User: The target is the ribosomal silencing factor RsfS from a Rhodospirillaceae bacterium, possibly one domain of it: MSEILRDAALKVLDERKAENISLIDLSSCSALTDTMIVASGGSARQLGALSGYLRDAFSKLGHKGIRIEGLPQGDWVLVDAGDVIIHLFRPEVRNYYQIEEIWDKKESV
The starting binder is an antibody Fv, a heavy and a light variable domain: VH: EVQLVESGGGLVQPDGSLRLSCAVSGYSISRIAVWNWIRQTPGKGLEWVASVYPNGKTYYNPSVKGRITISRDGSKNTFYLQMNSLRAEDTAVYYCAKSDTLTPLLAFDVWGQGTLVTVSS VL: DIQLTQSPSSLSASVGDRVTITCRASKSISILSINSLNWYQQKPGRAPKLLIYAASNLQSGVPSRFSGSGSGTHFTLTISSLQPEDFATYYCQQDYELPLTFGQGTKVEIK
Where does this antibody sit on the target?

Advisor: Residues are numbered sequentially along each chain. The structures are models, and each change in binding is likewise a prediction, not a measurement. In the starting model, the third heavy-chain loop puts L102 on target I85, T103 on target W76, and P104 on target W76 and Y97. Heavy I32, Y53, P54 and N55 meet the target's tail around I102 and W103. The first light-chain loop covers a mixed patch: I31, L32 and I34 lie along D75, W76, R90, E92, V93, Y96 and Y97 of the target, while light S33 hydrogen-bonds to target D75. Light Y96, in the third loop, meets the target's own Y96.

User: Light L32 touches target D75, R90 and E92. What does the mutation L to G at position 32 of the light chain do?

Advisor: It scores far below the current lead, which stays the starting design. Leucine lies over two acids and an arginine, where its greasy side chain can cover the carbon-rich parts of those residues. Glycine has no side chain to do this, a likely reason for the drop. The model of this candidate is too uncertain for its new contacts to be read.

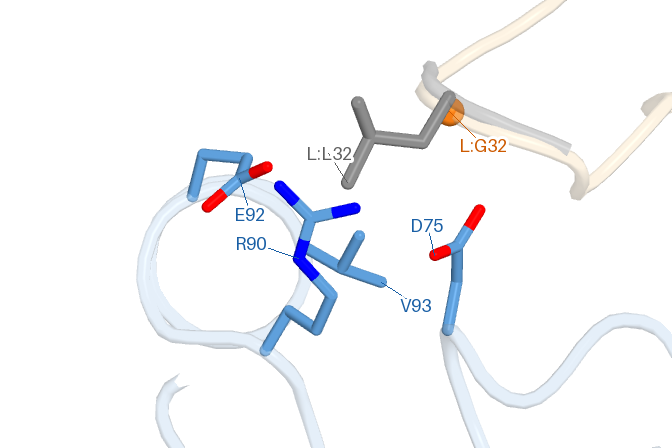
Light L32G, with the old side chain in gray, the new one in orange and target residues D75, R90, E92 and V93 in blue. Here and below, any dashes link polar atoms that lie close in one sampled model; the text counts only contacts that most of the models share.

User: Next, three heavy-chain mutations together: R to G at position 31, S to T at position 99 and T to A at position 101. R31 packs against target L32, S99 has no steady contact, and T101 only grazes target I99.

Advisor: The predicted effect is positive, and this candidate becomes the current lead. G31 keeps only a faint contact, with target C29, and T99 still has no steady one. A101 now packs on target W103 and forms a hydrogen bond to it through its own backbone. Nearby, heavy L102 gains target M36, T103 gains H87 and P104 gains I99, while light S36 loses a hydrogen bond to target Y97. The small, nonpolar alanine plausibly suits the tryptophan, but the three mutations come together, so none can be credited alone.

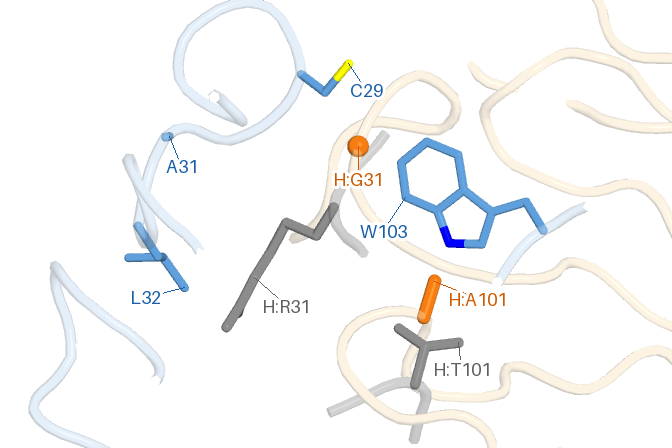
Heavy T101A and R31G, with target residues C29, A31, L32 and W103.

User: Heavy P54, in the second loop, rests on target W103. What about P to A at position 54?

Advisor: Predicted affinity decreases, so the current lead stays. A54 still rests on target W103, but alanine is smaller and probably covers less of that broad aromatic surface. Elsewhere, heavy L102 loses target M36 and light I31 loses target Y97. Light S36 regains its hydrogen bond to target Y97, which does not make up the difference.

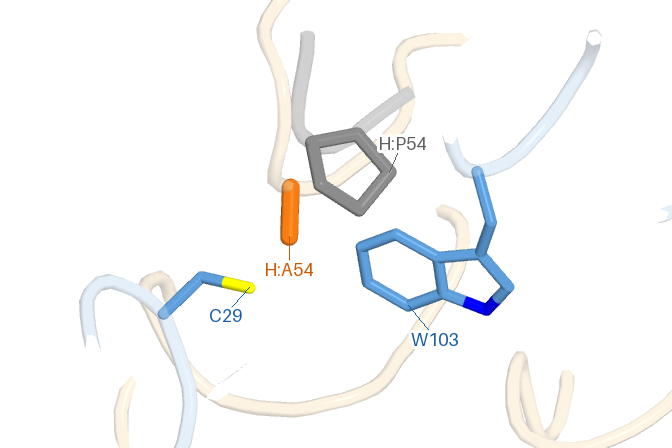
Heavy P54A, beside target residues C29 and W103.

User: Light I34 sits against target W76 and V93. Does a larger aromatic belong there, with I to W at position 34?

Advisor: This mutation is predicted to diminish binding sharply, and the current lead is kept. W34 holds on to target W76 but loses V93, even as light S36 regains its hydrogen bond to target Y97. Tryptophan is much bulkier than isoleucine, so the likeliest problem is size.

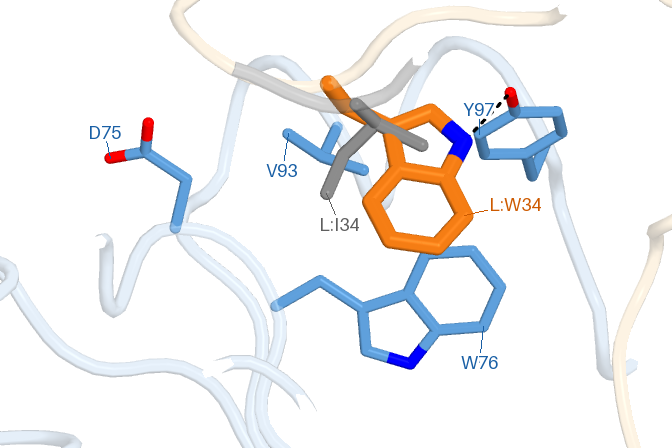
Light I34W, with target residues D75, W76, V93 and Y97.

User: Heavy L102 reaches target M36 and I85, and its backbone hydrogen-bonds to target H87. How does L to G at position 102 fare?

Advisor: It ranks much lower than the current lead, which is unchanged. The backbone hydrogen bond to target H87 survives, but the packing on M36 and I85 is gone, and heavy I32 also loses target C29. Since the backbone bond remains, the loss probably comes from removing a nonpolar side chain from nonpolar neighbors.

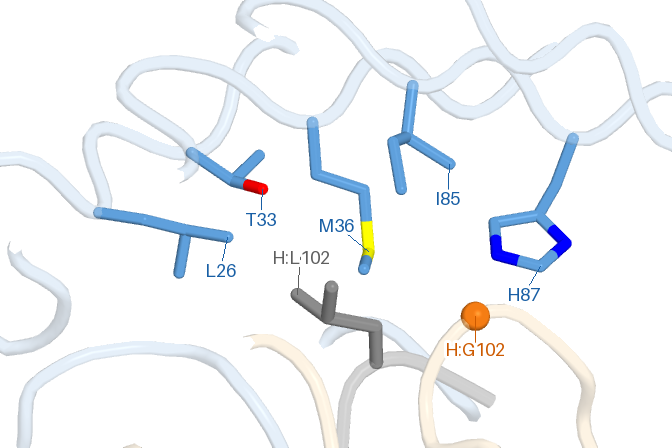
Heavy L102G, near target residues L26, T33, M36, I85 and H87.

User: One residue along, heavy T103 packs on target W76 and H87. What follows from T to S at position 103?

Advisor: The candidate scores below the current lead, which stays in place. S103 keeps target W76 but loses H87. Serine lacks threonine's methyl group, so less nonpolar surface is a plausible cause. Other contacts shift too: heavy A101 loses target W103, light I31 loses Y97 and light L32 loses V93. Two hydrogen bonds appear, from heavy N55 to the backbone of target E101 and from light S36 to target Y97, without rescuing the candidate.

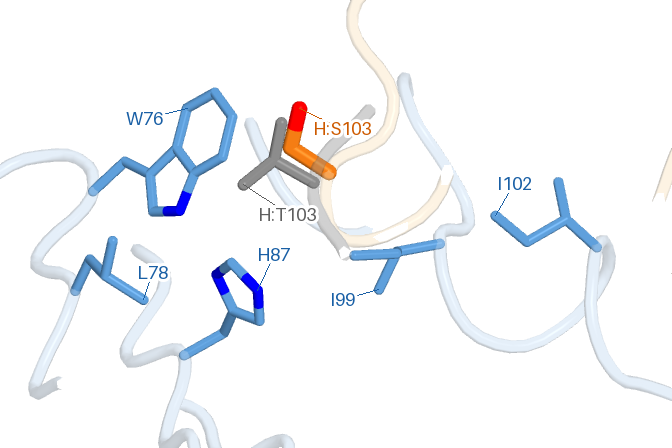
Heavy T103S, with target residues W76, L78, H87, I99 and I102.

User: Take L to G at position 32 of the light chain again, now in the current lead, where L32 also touches target V93.

Advisor: Predicted affinity again falls by a wide margin, and the current lead holds. This time the contacts can be read: G32 only grazes target D75, and the packing on R90, E92 and V93 disappears. Heavy L102 also loses target M36. The missing side chain is again the likely cause.

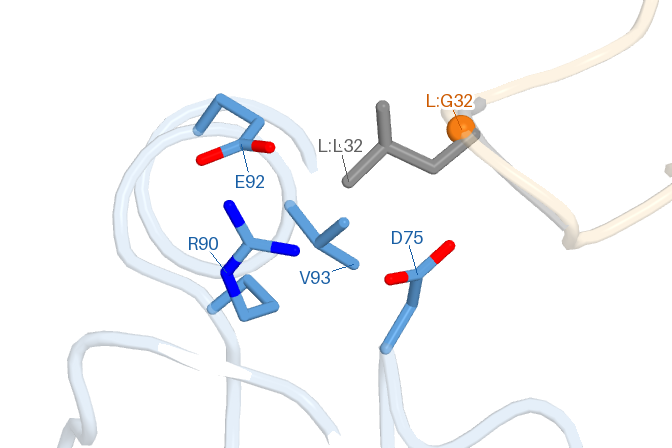
Light L32G in the later lead, with target residues D75, R90, E92 and V93.

User: Light S36 comes close to target Y97 but makes little contact in the current lead. What does S to D at position 36 do?

Advisor: This mutation is predicted to boost binding, and the candidate becomes the current lead. D36 both hydrogen-bonds to target Y97 and packs against it. Aspartate is larger than serine and carries a negative charge, which may make it a stronger partner for the tyrosine's hydroxyl.

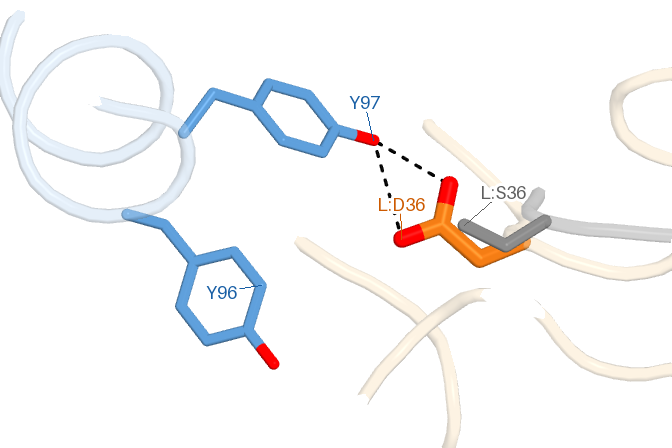
Light S36D, beside target residues Y96 and Y97.

User: Light Y96 packs on the target's own Y96 and hydrogen-bonds to it through its backbone. And Y to P at position 96?

Advisor: The candidate ranks far lower, leaving the current lead as it was. P96 still touches target Y96, but the backbone hydrogen bond is lost, and so is the binder's aromatic ring. Either loss could matter. New contacts from heavy I32 to target T33 and from heavy L105 to target Y97 do not compensate.

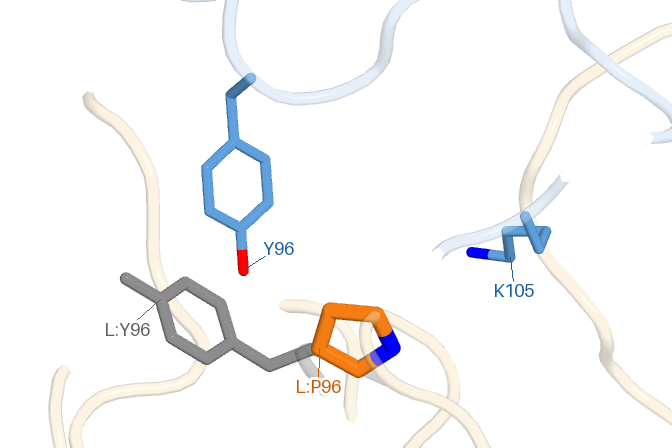
Light Y96P, with target residues Y96 and K105.

User: Heavy I32 packs on target L26, C29, A31 and W103. What happens with I to A at position 32?

Advisor: The candidate scores above the current lead and takes its place. A32 gives up the packing on L26, C29 and A31 but keeps target W103, and its backbone now hydrogen-bonds with the backbone of C29. Heavy N55 gains target K106, while heavy A101 loses W103. A smaller side chain may simply suit this spot better, although the contact list shows losses as well as gains.

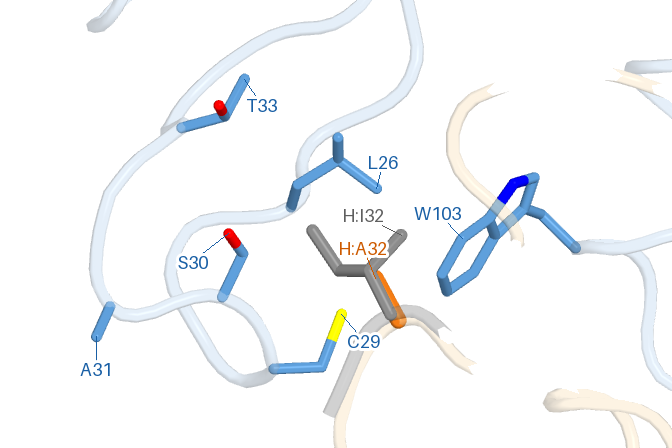
Heavy I32A, with target residues L26, C29, S30, A31, T33 and W103.

User: In this lead, light L32 still covers target D75, R90, E92 and V93. How does L to G at position 32 score here?

Advisor: Below the current lead, which remains, though the predicted drop is smaller than in the earlier backgrounds. G32 again only grazes target D75 and loses the other three residues, in keeping with a need for a side chain here. Heavy N55 also loses target K106.

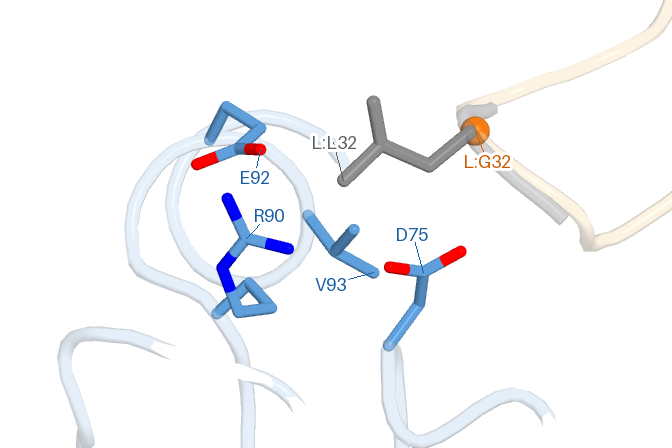
Light L32G in the lead carrying heavy A32, with target residues D75, R90, E92 and V93.

User: Then what about a larger side chain at the same place, L to F at position 32 of the light chain?

Advisor: The predicted effect is negative, and the current lead stays. F32 touches the same four target residues as leucine, so its own contacts do not explain the result. The only listed loss is heavy N55 on target K106. Phenylalanine's flat ring may fit less well than leucine, but that is a guess.

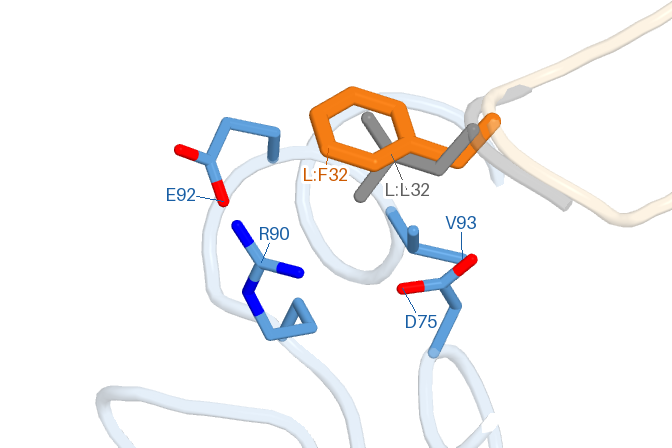
Light L32F, with target residues D75, R90, E92 and V93.

User: Heavy N55 hydrogen-bonds through its side chain to the backbone of target E101, I102 and D104, shares a backbone-to-backbone bond with I102, and packs on I102, W103 and K106. What does N to F at position 55 change?

Advisor: Predicted binding weakens, so the current lead is retained. F55 packs on target W103 and K105, but all those hydrogen bonds are gone, along with the contacts to I102 and K106. Heavy A101 regains target W103. Phenylalanine's side chain cannot hydrogen-bond as asparagine's does, which probably outweighs the added aromatic surface.

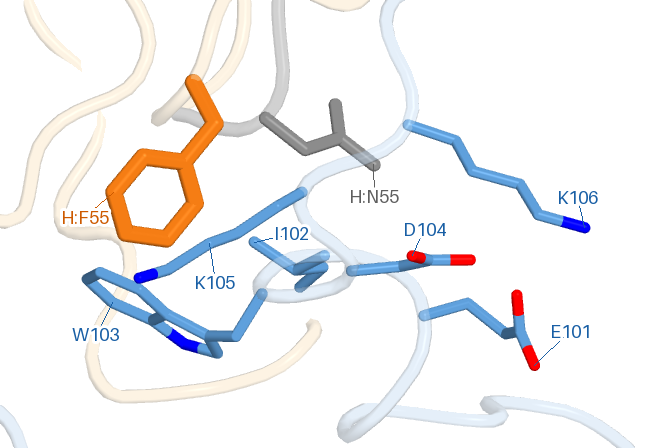
Heavy N55F, with target residues E101, I102, W103, D104, K105 and K106.

User: Heavy S30 barely reaches target C29. What about S to D at position 30?

Advisor: The candidate scores level with the current lead, which is kept. D30 stays just as marginal to target C29, so a new charge there has little to act on. Heavy N55 loses target K106, apparently at no real cost.

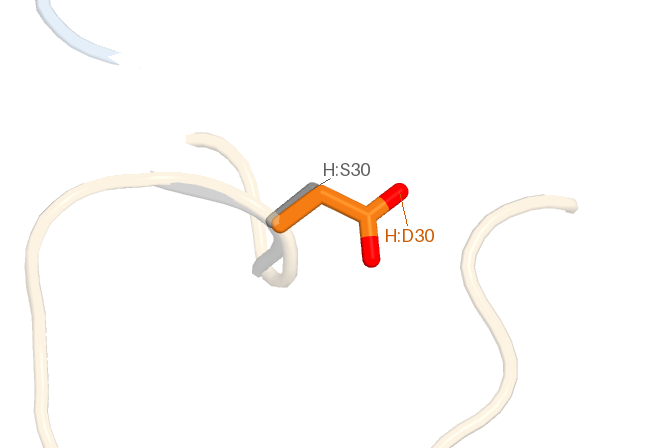
Heavy S30D, with no target residue close enough to be drawn.

User: Which design is best overall, and what does this target want from a binder?

Advisor: The best is the lead carrying heavy G31, A32, T99 and A101 with light D36, predicted to bind far better than the starting antibody: VH: EVQLVESGGGLVQPDGSLRLSCAVSGYSISGAAVWNWIRQTPGKGLEWVASVYPNGKTYYNPSVKGRITISRDGSKNTFYLQMNSLRAEDTAVYYCAKTDALTPLLAFDVWGQGTLVTVSS VL: DIQLTQSPSSLSASVGDRVTITCRASKSISILSINDLNWYQQKPGRAPKLLIYAASNLQSGVPSRFSGSGSGTHFTLTISSLQPEDFATYYCQQDYELPLTFGQGTKVEIK

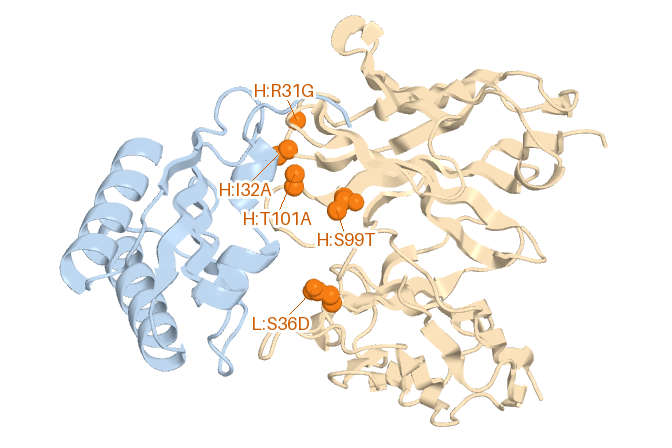
The whole final complex, with the target in pale blue, the binder in pale orange and the side chains that differ from the start as orange spheres.

The predictions favor a nonpolar core with well-placed polar contacts around it. In the heavy chain, keep leucine at 102 for the pocket near target M36 and I85, threonine at 103 for W76 and H87, and proline at 54 against W103. Keep asparagine at 55, where hydrogen bonds to the target's tail seem worth more than an aromatic ring. Alanine is favored over isoleucine at 32. G31, T99 and A101 are favored only as a set, and position 30 looks indifferent between serine and aspartate.

In the light chain, position 32 wants a medium-sized nonpolar side chain: glycine falls short each time, and phenylalanine also loses out, for reasons the contacts leave open. Position 34 favors isoleucine over bulky tryptophan, position 36 an acid that can bond to target Y97, and position 96 tyrosine over proline. Avoid stripping side chains from the core or forcing in bulk, and do not judge a mutation by one regained hydrogen bond. Light S33, bonded to target D75, looks useful too, but no mutation tests it.